# Editing a minibinder against a Caldivirga START domain protein

The target is the coenzyme Q-binding protein COQ10 START domain-containing protein from Caldivirga.

Target sequence: MIRLTIEMNANAPPEAIWRIISNVQNMPRYWYLHRDVKVLEKAGSYLRVLINLALPRPFSKEEALVRVSGQELMVMFNFIKGPLKGKHIIKVNNGNVVSTWSVNASLPLLIFKPWIIQRLRDATVNALARLINDAVNLSYLEYQP

Starting minibinder: SEEEIERLEDELQEEFKELGIELREAIGSDSDEEVERLLERIEEIEANDDDDSPISRILRQIEKIIRKLDELDRLYDEQQQ

Structure prediction before any mutation:
Amino acid sequence: MIRLTIEMNANAPPEAIWRIISNVQNMPRYWYLHRDVKVLEKAGSYLRVLINLALPRPFSKEEALVRVSGQELMVMFNFIKGPLKGKHIIKVNNGNVVSTWSVNASLPLLIFKPWIIQRLRDATVNALARLINDAVNLSYLEYQP
Amino acid sequence: SEEEIERLEDELQEEFKELGIELREAIGSDSDEEVERLLERIEEIEANDDDDSPISRILRQIEKIIRKLDELDRLYDEQQQ
């Protein structure tokens, strides 16, 4: 099990951060690991998405059920079909953004577990930085009298 | 470029397949658990380019794949910008 939690402080309102993370189809702007995210259908309280991962075939496609909770200010990817199994949770806590990965990799990708951990870490640090930058810019536009 | 990405993806796909074959031959098993145990042992052994043992070949193949994954990751990032 790969477990990775990264938290960053943002000087931005929680609603600006929420607006960004709740736009699931735009996740590739932040996580370059997701080259593309396509909503396939709405399945009850979840979106079913197809993700084109930044990995070679046959590890390039991942299906997820995504729960978007405005009450919790949380987006949860449940990876159900593809090279990764488990969860990626992105949550807003009082202007902080918290990203938590809890995933296993399939064989033979599991052979490269240290490489995967480092790539997830780098991708997440960069994604949170890009996300926070956008949230700060949005807050300036929305706070103008 | 997209052509460079596709070529590297194709190369990696074949190298992952070859690694799987070499692991099964070295272990004599299809068990994922035995593969994981072998990998834990291997991390304590450094590859020797002059050594043609099954373990040394696997380590060299893993290093080759890692280099190509790093290059592919760079190309994907450039495409995303």

All structures and binding outcomes here are computational predictions, and none has been measured.

## E9N/G20L/Q80M

With E9N/G20L/Q80M, predicted affinity fell far below that of the starting design. No reliable complex emerged, so only the old contacts offer clues. Glu9, in the binder's first helix, had formed a salt bridge with target Arg35, which neutral asparagine cannot do. Gln80, in the third helix, had hydrogen-bonded to the backbone of target His34, while Gly20 had made no lasting contact. The edits were dropped.

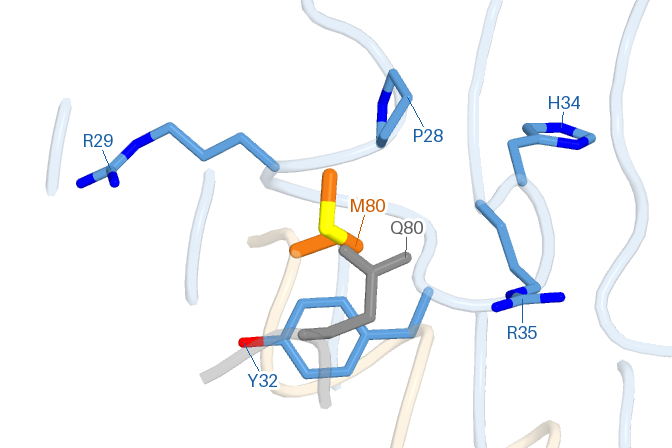
Q80M on the earlier pose near target Pro28, Tyr32, His34 and Arg35, with the old side chain gray, the new one orange and the target blue. Here and below, any dashes link polar atoms that lie close in one sampled model; some don't hold up in repeat predictions, and the text doesn't count them.

## F16S/L19I/I65K

The calculation strongly disfavored F16S/L19I/I65K and could not place the variant with confidence. All three original side chains had rested against target Phe112, and binder Phe16 had also reached target Pro56 and Phe59. A small polar serine and a charged lysine probably suited this hydrophobic patch poorly. The starting design was kept.

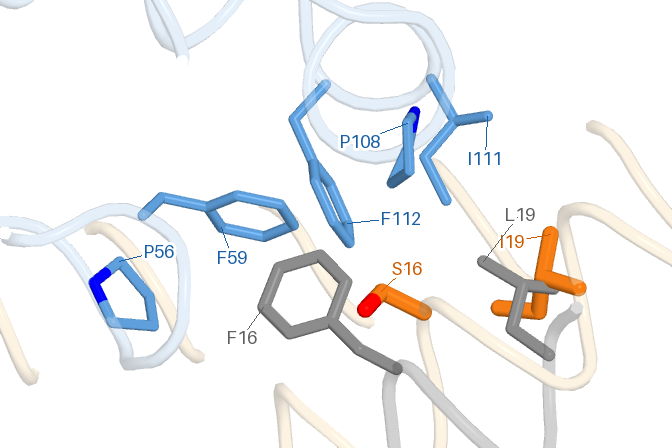
F16S and L19I with target Pro56, Phe59, Pro108, Ile111 and Phe112.

## I62Y/D73A/Q80M

I62Y/D73A/Q80M, all in the third helix, scored above the starting design and became the best design so far. Binder Tyr62 preserved the packing against target Ile111 and Phe112 and added a hydrogen bond to the Ile111 backbone. Ala73 gave up a salt bridge to target Arg119 but still touched it. Met80 traded its predecessor's hydrogen bond for packing across target Pro28, Tyr32 and Arg35. The added contacts may have outweighed the lost polar ones, although no single edit can be credited.

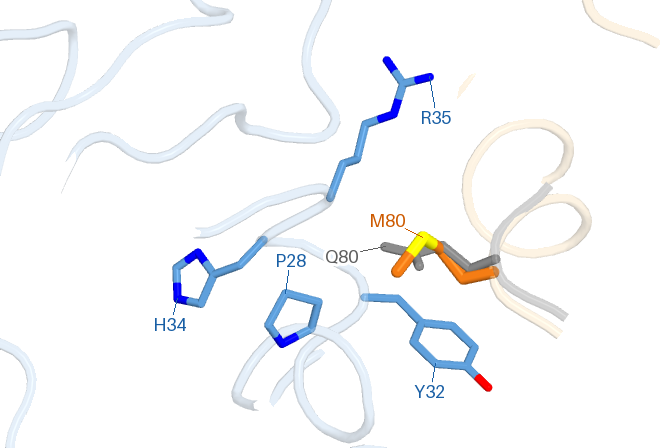
Q80M with target Pro28, Tyr32, His34 and Arg35.

## E9D/D32S/L69A

E9D/D32S/L69A came out far behind the best design so far in the prediction and was discarded. Binder Asp9 retained the salt bridge that Glu9 now made with target Arg57, but no longer lay against target Pro56. Ser32, in the second helix, only grazed target Leu107, where aspartate had packed. Binder Leu69 had spanned target Pro56, Phe112 and Trp115, whereas alanine reached only the tryptophan. The shorter side chains probably left the interface underfilled.

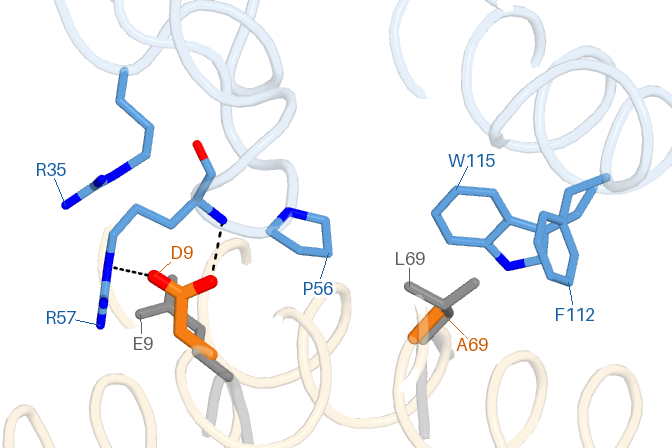
E9D and L69A with target Arg35, Pro56, Arg57, Phe112 and Trp115.

## Q13E/F16M/L39A

Predicted affinity rose with Q13E/F16M/L39A, making this variant the best design so far. In the first helix, Glu13 replaced a hydrogen bond to the backbone of target Arg57 with a salt bridge to its side chain. Flexible, nonpolar Met16 stayed against target Phe59 and Phe112 but lost Pro56.

Ala39 still touched target Ile111, and its second-helix neighbors gained contacts: Glu36 with target Leu110, Glu40 with Lys113 and Glu43 with Pro114. The smaller residue may have let this helix settle closer. Binder Tyr62 lost its hydrogen bond, so that bond appeared dispensable.

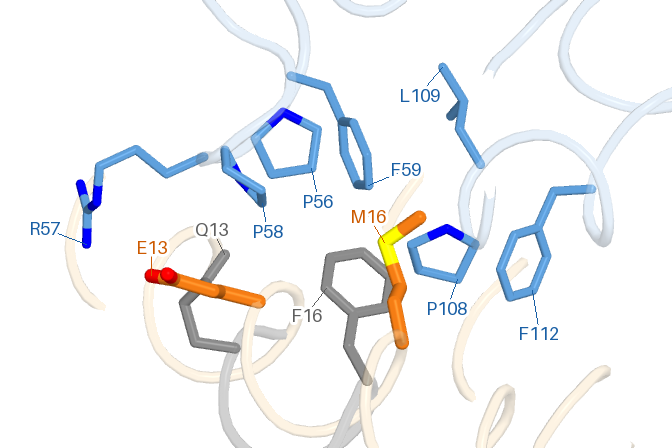
F16M and Q13E with target Pro56, Arg57, Phe59 and Phe112.

## E9K/E36P/D77E

The E9K/E36P/D77E variant was predicted to bind worse than the best design so far and was set aside. Binder Lys9 put a positive charge beside target Arg57, replacing attraction with likely repulsion. Pro36, a residue that can distort helices, lost the glutamate's contacts with target Leu110 and Lys113, and the salt bridge from binder Glu40 disappeared too. Glu77 kept the aspartate's contacts with target Tyr32 and Arg119, making it the least likely cause.

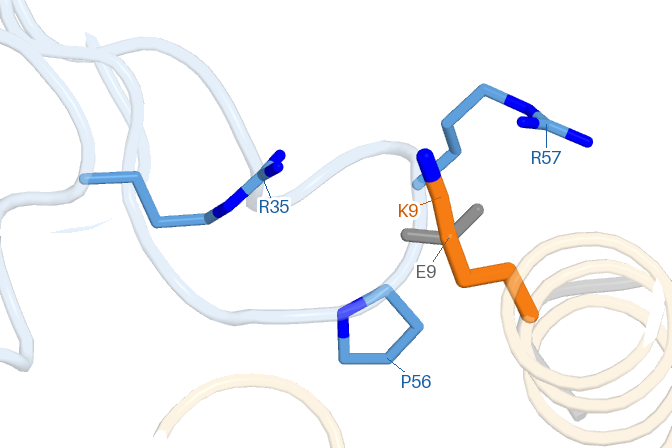
E9K with target Arg35, Pro56 and Arg57.

## E9N/K17P/I66Y

E9N/K17P/I66Y scored far below the best design so far, gave no dependable pose and was dropped. Asparagine removed the charge that paired with target Arg57. Binder Lys17 had only brushed target Pro108, but proline, lacking a backbone amide hydrogen, could have disrupted the first helix. How tyrosine fitted in place of Ile66, against target Phe112 and Trp115, could not be judged.

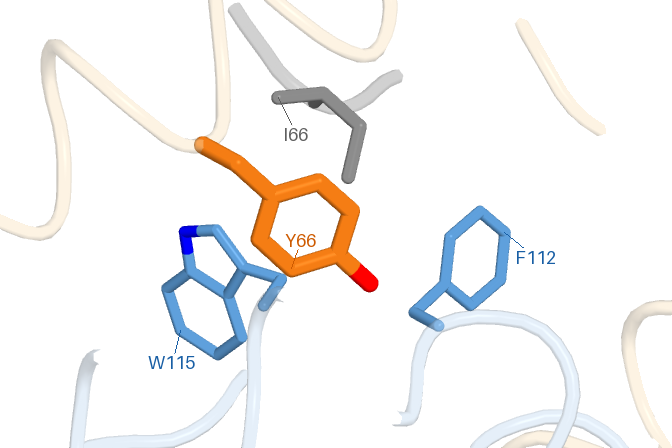
I66Y on the earlier pose beside target Phe112 and Trp115.

## E13Q/M16F/M80Q

Restoring three starting residues with E13Q/M16F/M80Q left predicted affinity about level, and the best design so far was retained. Binder Gln13 hydrogen-bonded to target Arg57, and Gln80 to the backbones of target Pro28 and His34. Phe16 spread over target Pro56, Phe59, Pro108, Leu109 and Phe112, yet this broader packing brought no net gain. Unless opposing effects cancelled, the earlier advances probably owed more to the remaining edits, L39A, I62Y and D73A.

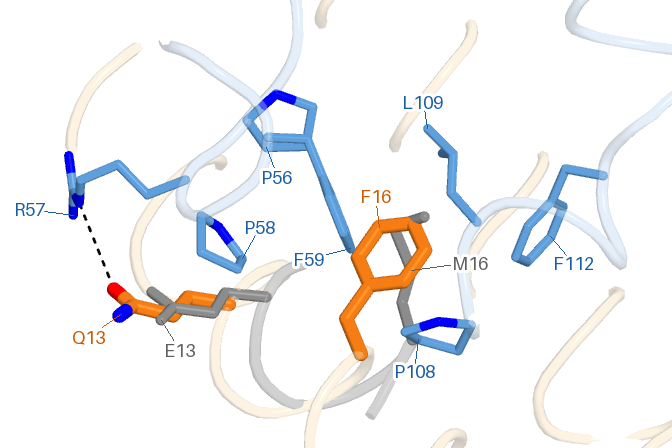
M16F and E13Q with target Pro56, Arg57, Phe59, Pro108, Leu109 and Phe112.

## D10Y/I65Y/A73D

Predicted affinity dropped steeply for D10Y/I65Y/A73D, which had no trustworthy pose and was not kept. Replacing binder Asp10 removed a salt bridge partner for target Arg57, and Tyr65 may have been too bulky where isoleucine had met target Phe112. Asp73, which had paired with target Arg119 in the starting design, was not enough to hold the modelled complex together.

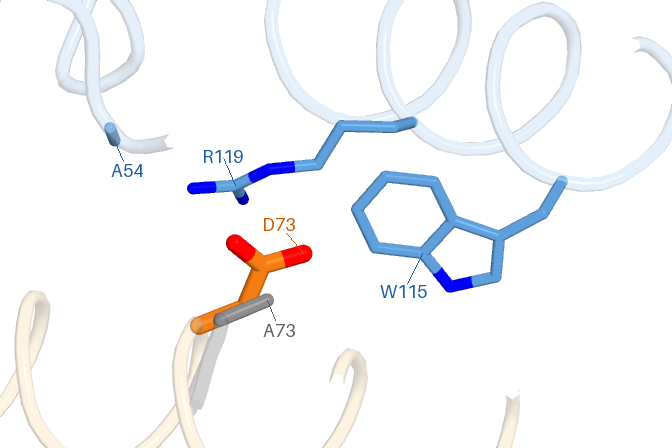
A73D on the earlier pose near target Ala54, Trp115 and Arg119.

## G20L/I65L/I66Y

G20L/I65L/I66Y was favored by the calculation and took over as the best design so far. Binder Gly20 had hardly reached target Ile111, but leucine packed against Leu107, Pro108 and Ile111, plausibly filling a hydrophobic gap. Leu65 maintained the contact with target Phe112, while Tyr66 left that ring and stayed against Trp115. Binder Met16 exchanged target Phe59 for Pro108.

G20L and I66Y had each appeared in a strongly disfavored variant, both times alongside E9N. Those results may therefore have reflected their companion edits.

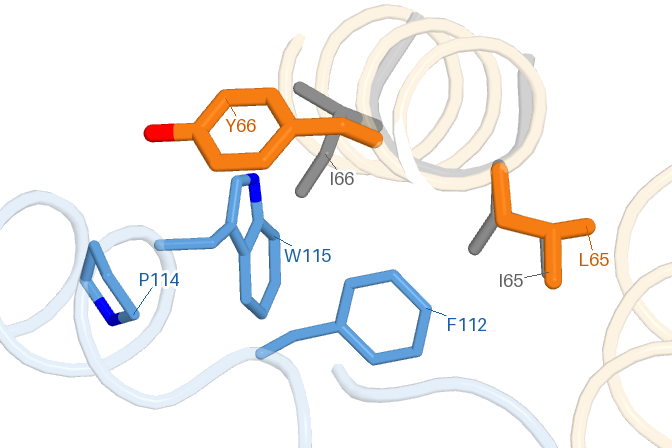
I66Y and I65L with target Phe112, Pro114 and Trp115.

## K17G/L20F/Q79E

K17G/L20F/Q79E came out behind the best design so far in the prediction. Binder Phe20 touched target Leu107 and Pro108 but lost Ile111, and Gly17 made no stable contact and may have loosened the first helix. Glu79 turned a hydrogen bond with target Arg35 into a salt bridge, but any benefit was apparently outweighed. None of the edits was carried forward.

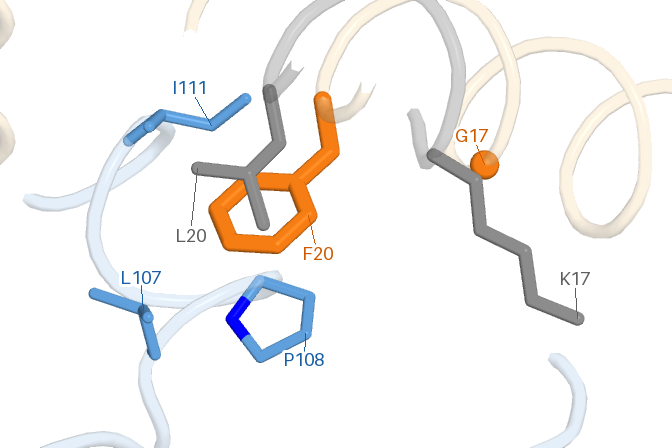
L20F and K17G with target Leu107, Pro108 and Ile111.

## D10E/L12A/L20A

D10E/L12A/L20A, all in the first helix, was predicted to bind much worse than the best design so far and was discarded. Although Glu10 kept its charge, it lost the salt bridge to target Arg57, suggesting that side-chain geometry mattered too. Ala12 scarcely reached target Pro56, and Ala20 only skimmed Pro108 and Ile111. Binder Met16 also left target Phe112. The methyl groups were probably too small to replace the leucines' packing.

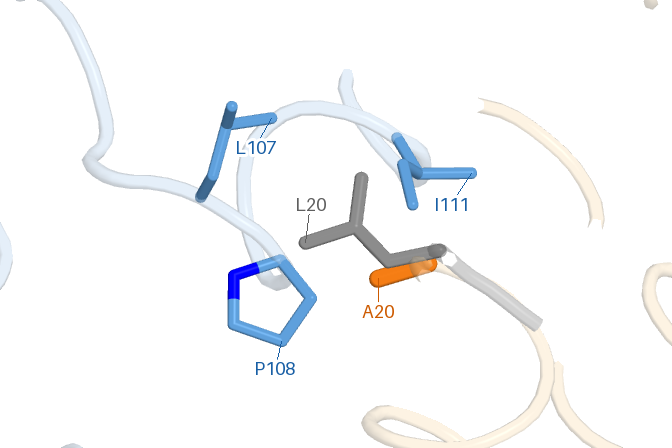
L20A with target Leu107, Pro108 and Ile111.

## E43W/Y66H/L69F

For E43W/Y66H/L69F, predicted affinity fell sharply and the pose was uncertain, so the best design so far stood. Binder Leu69 had fitted among target Pro56, Phe112 and Trp115, where a rigid ring may have caused crowding. Histidine offered less nonpolar surface to target Trp115 than tyrosine, and Trp43 added bulk beside target Pro114. Any of these could have contributed.

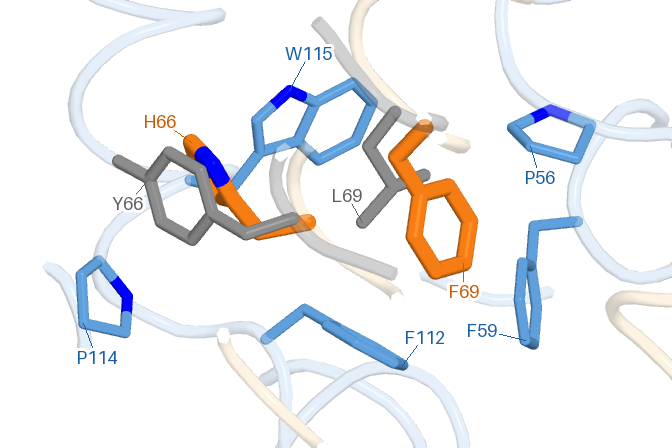
L69F and Y66H with target Pro56, Phe59, Phe112, Pro114 and Trp115.

## L20F/Y76D/M80G

The calculation heavily disfavored L20F/Y76D/M80G, and the edits were dropped. This time binder Phe20 kept all of the leucine's partners, which pointed toward the third helix. There, Tyr76 had packed against target Arg35, Ala54 and Leu55 and hydrogen-bonded to the Leu55 backbone. Asp76 gained a salt bridge with Arg35 but lost Leu55 entirely. Gly80 replaced the methionine's packing with a backbone hydrogen bond to target Tyr32. The new polar contacts apparently could not compensate for the loss of two large side chains.

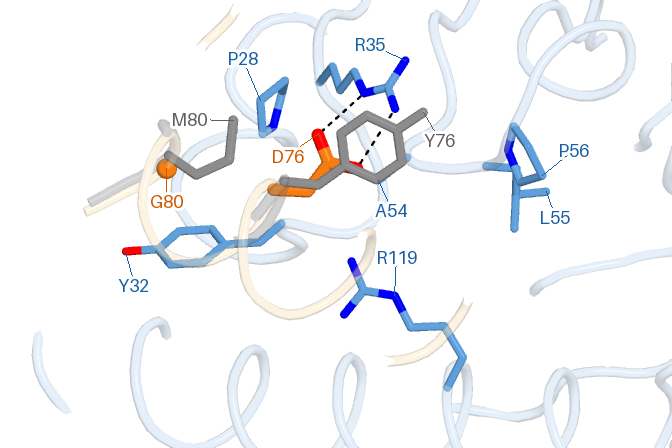
Y76D and M80G with target Pro28, Tyr32, Arg35, Ala54 and Leu55.

## A39S/L69Y/L72T

A39S/L69Y/L72T scored far below the best design so far, without a credible pose, and was not retained. Each edit brought a hydroxyl to a nonpolar contact: binder position 39 faced target Ile111, and positions 69 and 72 faced target Pro56. Burying such groups without partners is costly. Smaller and larger replacements for Leu69 had now all appeared in strongly disfavored variants, hinting at a need for a close fit.

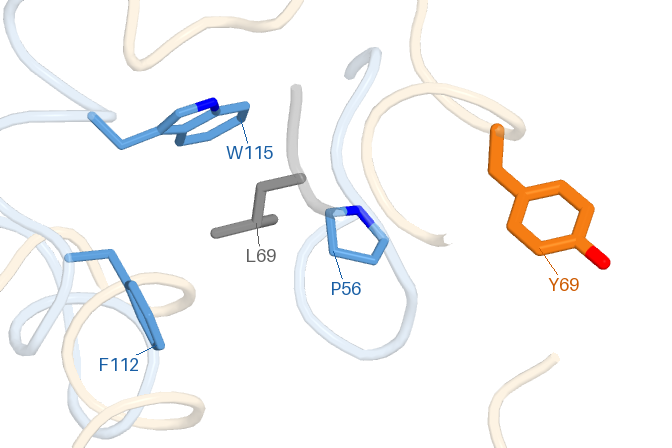
L69Y on the earlier pose among target Pro56, Phe112 and Trp115.

## E13N/E40R/L65V

With E13N/E40R/L65V, the prediction put the variant far behind the best design so far, which was kept. The binder shifted, and none of the new side chains held a lasting contact. Asn13 lost target Arg57 and Pro58, Val65 lost target Phe112, and Arg40 reversed the charge that had paired with target Lys113. Shorter reach and charge repulsion may have driven the movement, which also broke the salt bridge between binder Asp10 and target Arg57.

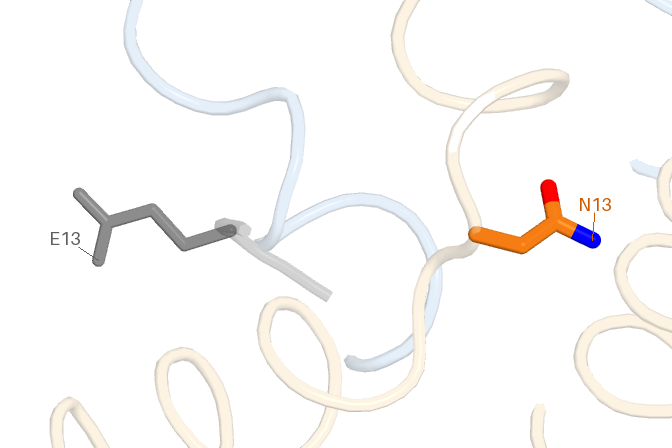
E13N, with the old binder laid onto the new pose.

## E9W/M16F/R24L

E9W/M16F/R24L was predicted to bind far worse than the best design so far, yielded no convincing complex and was discarded. Trp9 put a bulky, uncharged ring where glutamate had contacted target Pro56 and Arg57. Binder Arg24 had only grazed target Leu107. Phe16 had been tolerated before, which made Trp9 the likelier cause, although the phenylalanine now had Leu20 as a neighbor.

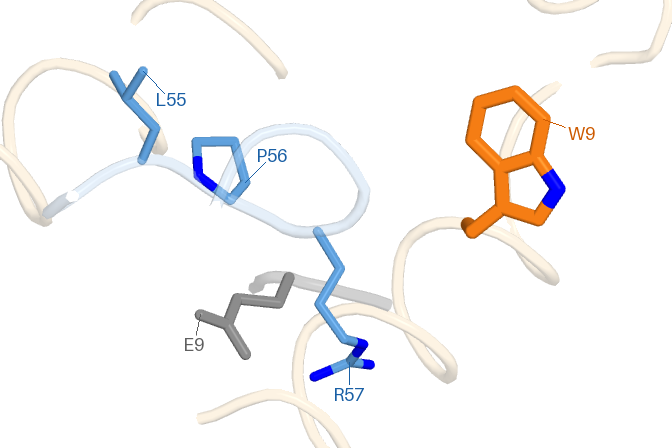
E9W on the earlier pose beside target Leu55, Pro56 and Arg57.

## The resulting design

The best design overall was the variant that added G20L/I65L/I66Y. It carried Q13E/F16M/G20L/L39A/I62Y/I65L/I66Y/D73A/Q80M, had a confidently modelled interface and was predicted to bind far better than the starting design.

Final sequence: SEEEIERLEDELEEEMKELLIELREAIGSDSDEEVERLAERIEEIEANDDDDSPISRILRQYEKLYRKLDELARLYDEQMQ

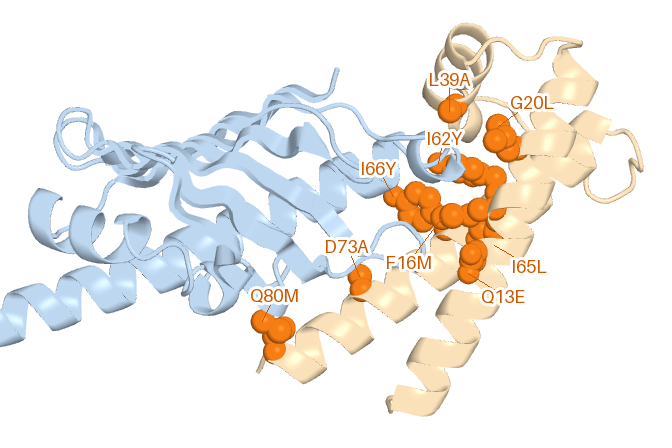
The whole final complex, with the target pale blue, the binder pale orange and the side chains that differ from the start as orange spheres.

## What the target wants from a binder

The predictions favored close nonpolar packing over target Pro56 and the stretch from Leu107 to Trp115. On the binder, this meant leucine at 12, 19, 20, 69 and 72, leucine or isoleucine at 65, and methionine or phenylalanine at 16. The best design also used tyrosine at 62 and 66 and alanine at 39 and 73. Near target Tyr32, Arg35 and Leu55, the predictions favored keeping binder Tyr76, with methionine or glutamine at 80.

Around this core, they favored acidic binder residues facing the target's positive charges: Glu9 and Asp10 toward Arg57, and Glu36 and Glu40 toward Lys113. Binder position 13 accepted glutamate or glutamine.

Disfavored variants tended to shrink the packing residues, put charge or rings at binder position 65, replace Glu9 or Leu69, face a basic target residue with like charge, or introduce proline or glycine into a helix. Because edits always came in groups, these preferences remain inferences about the individual positions.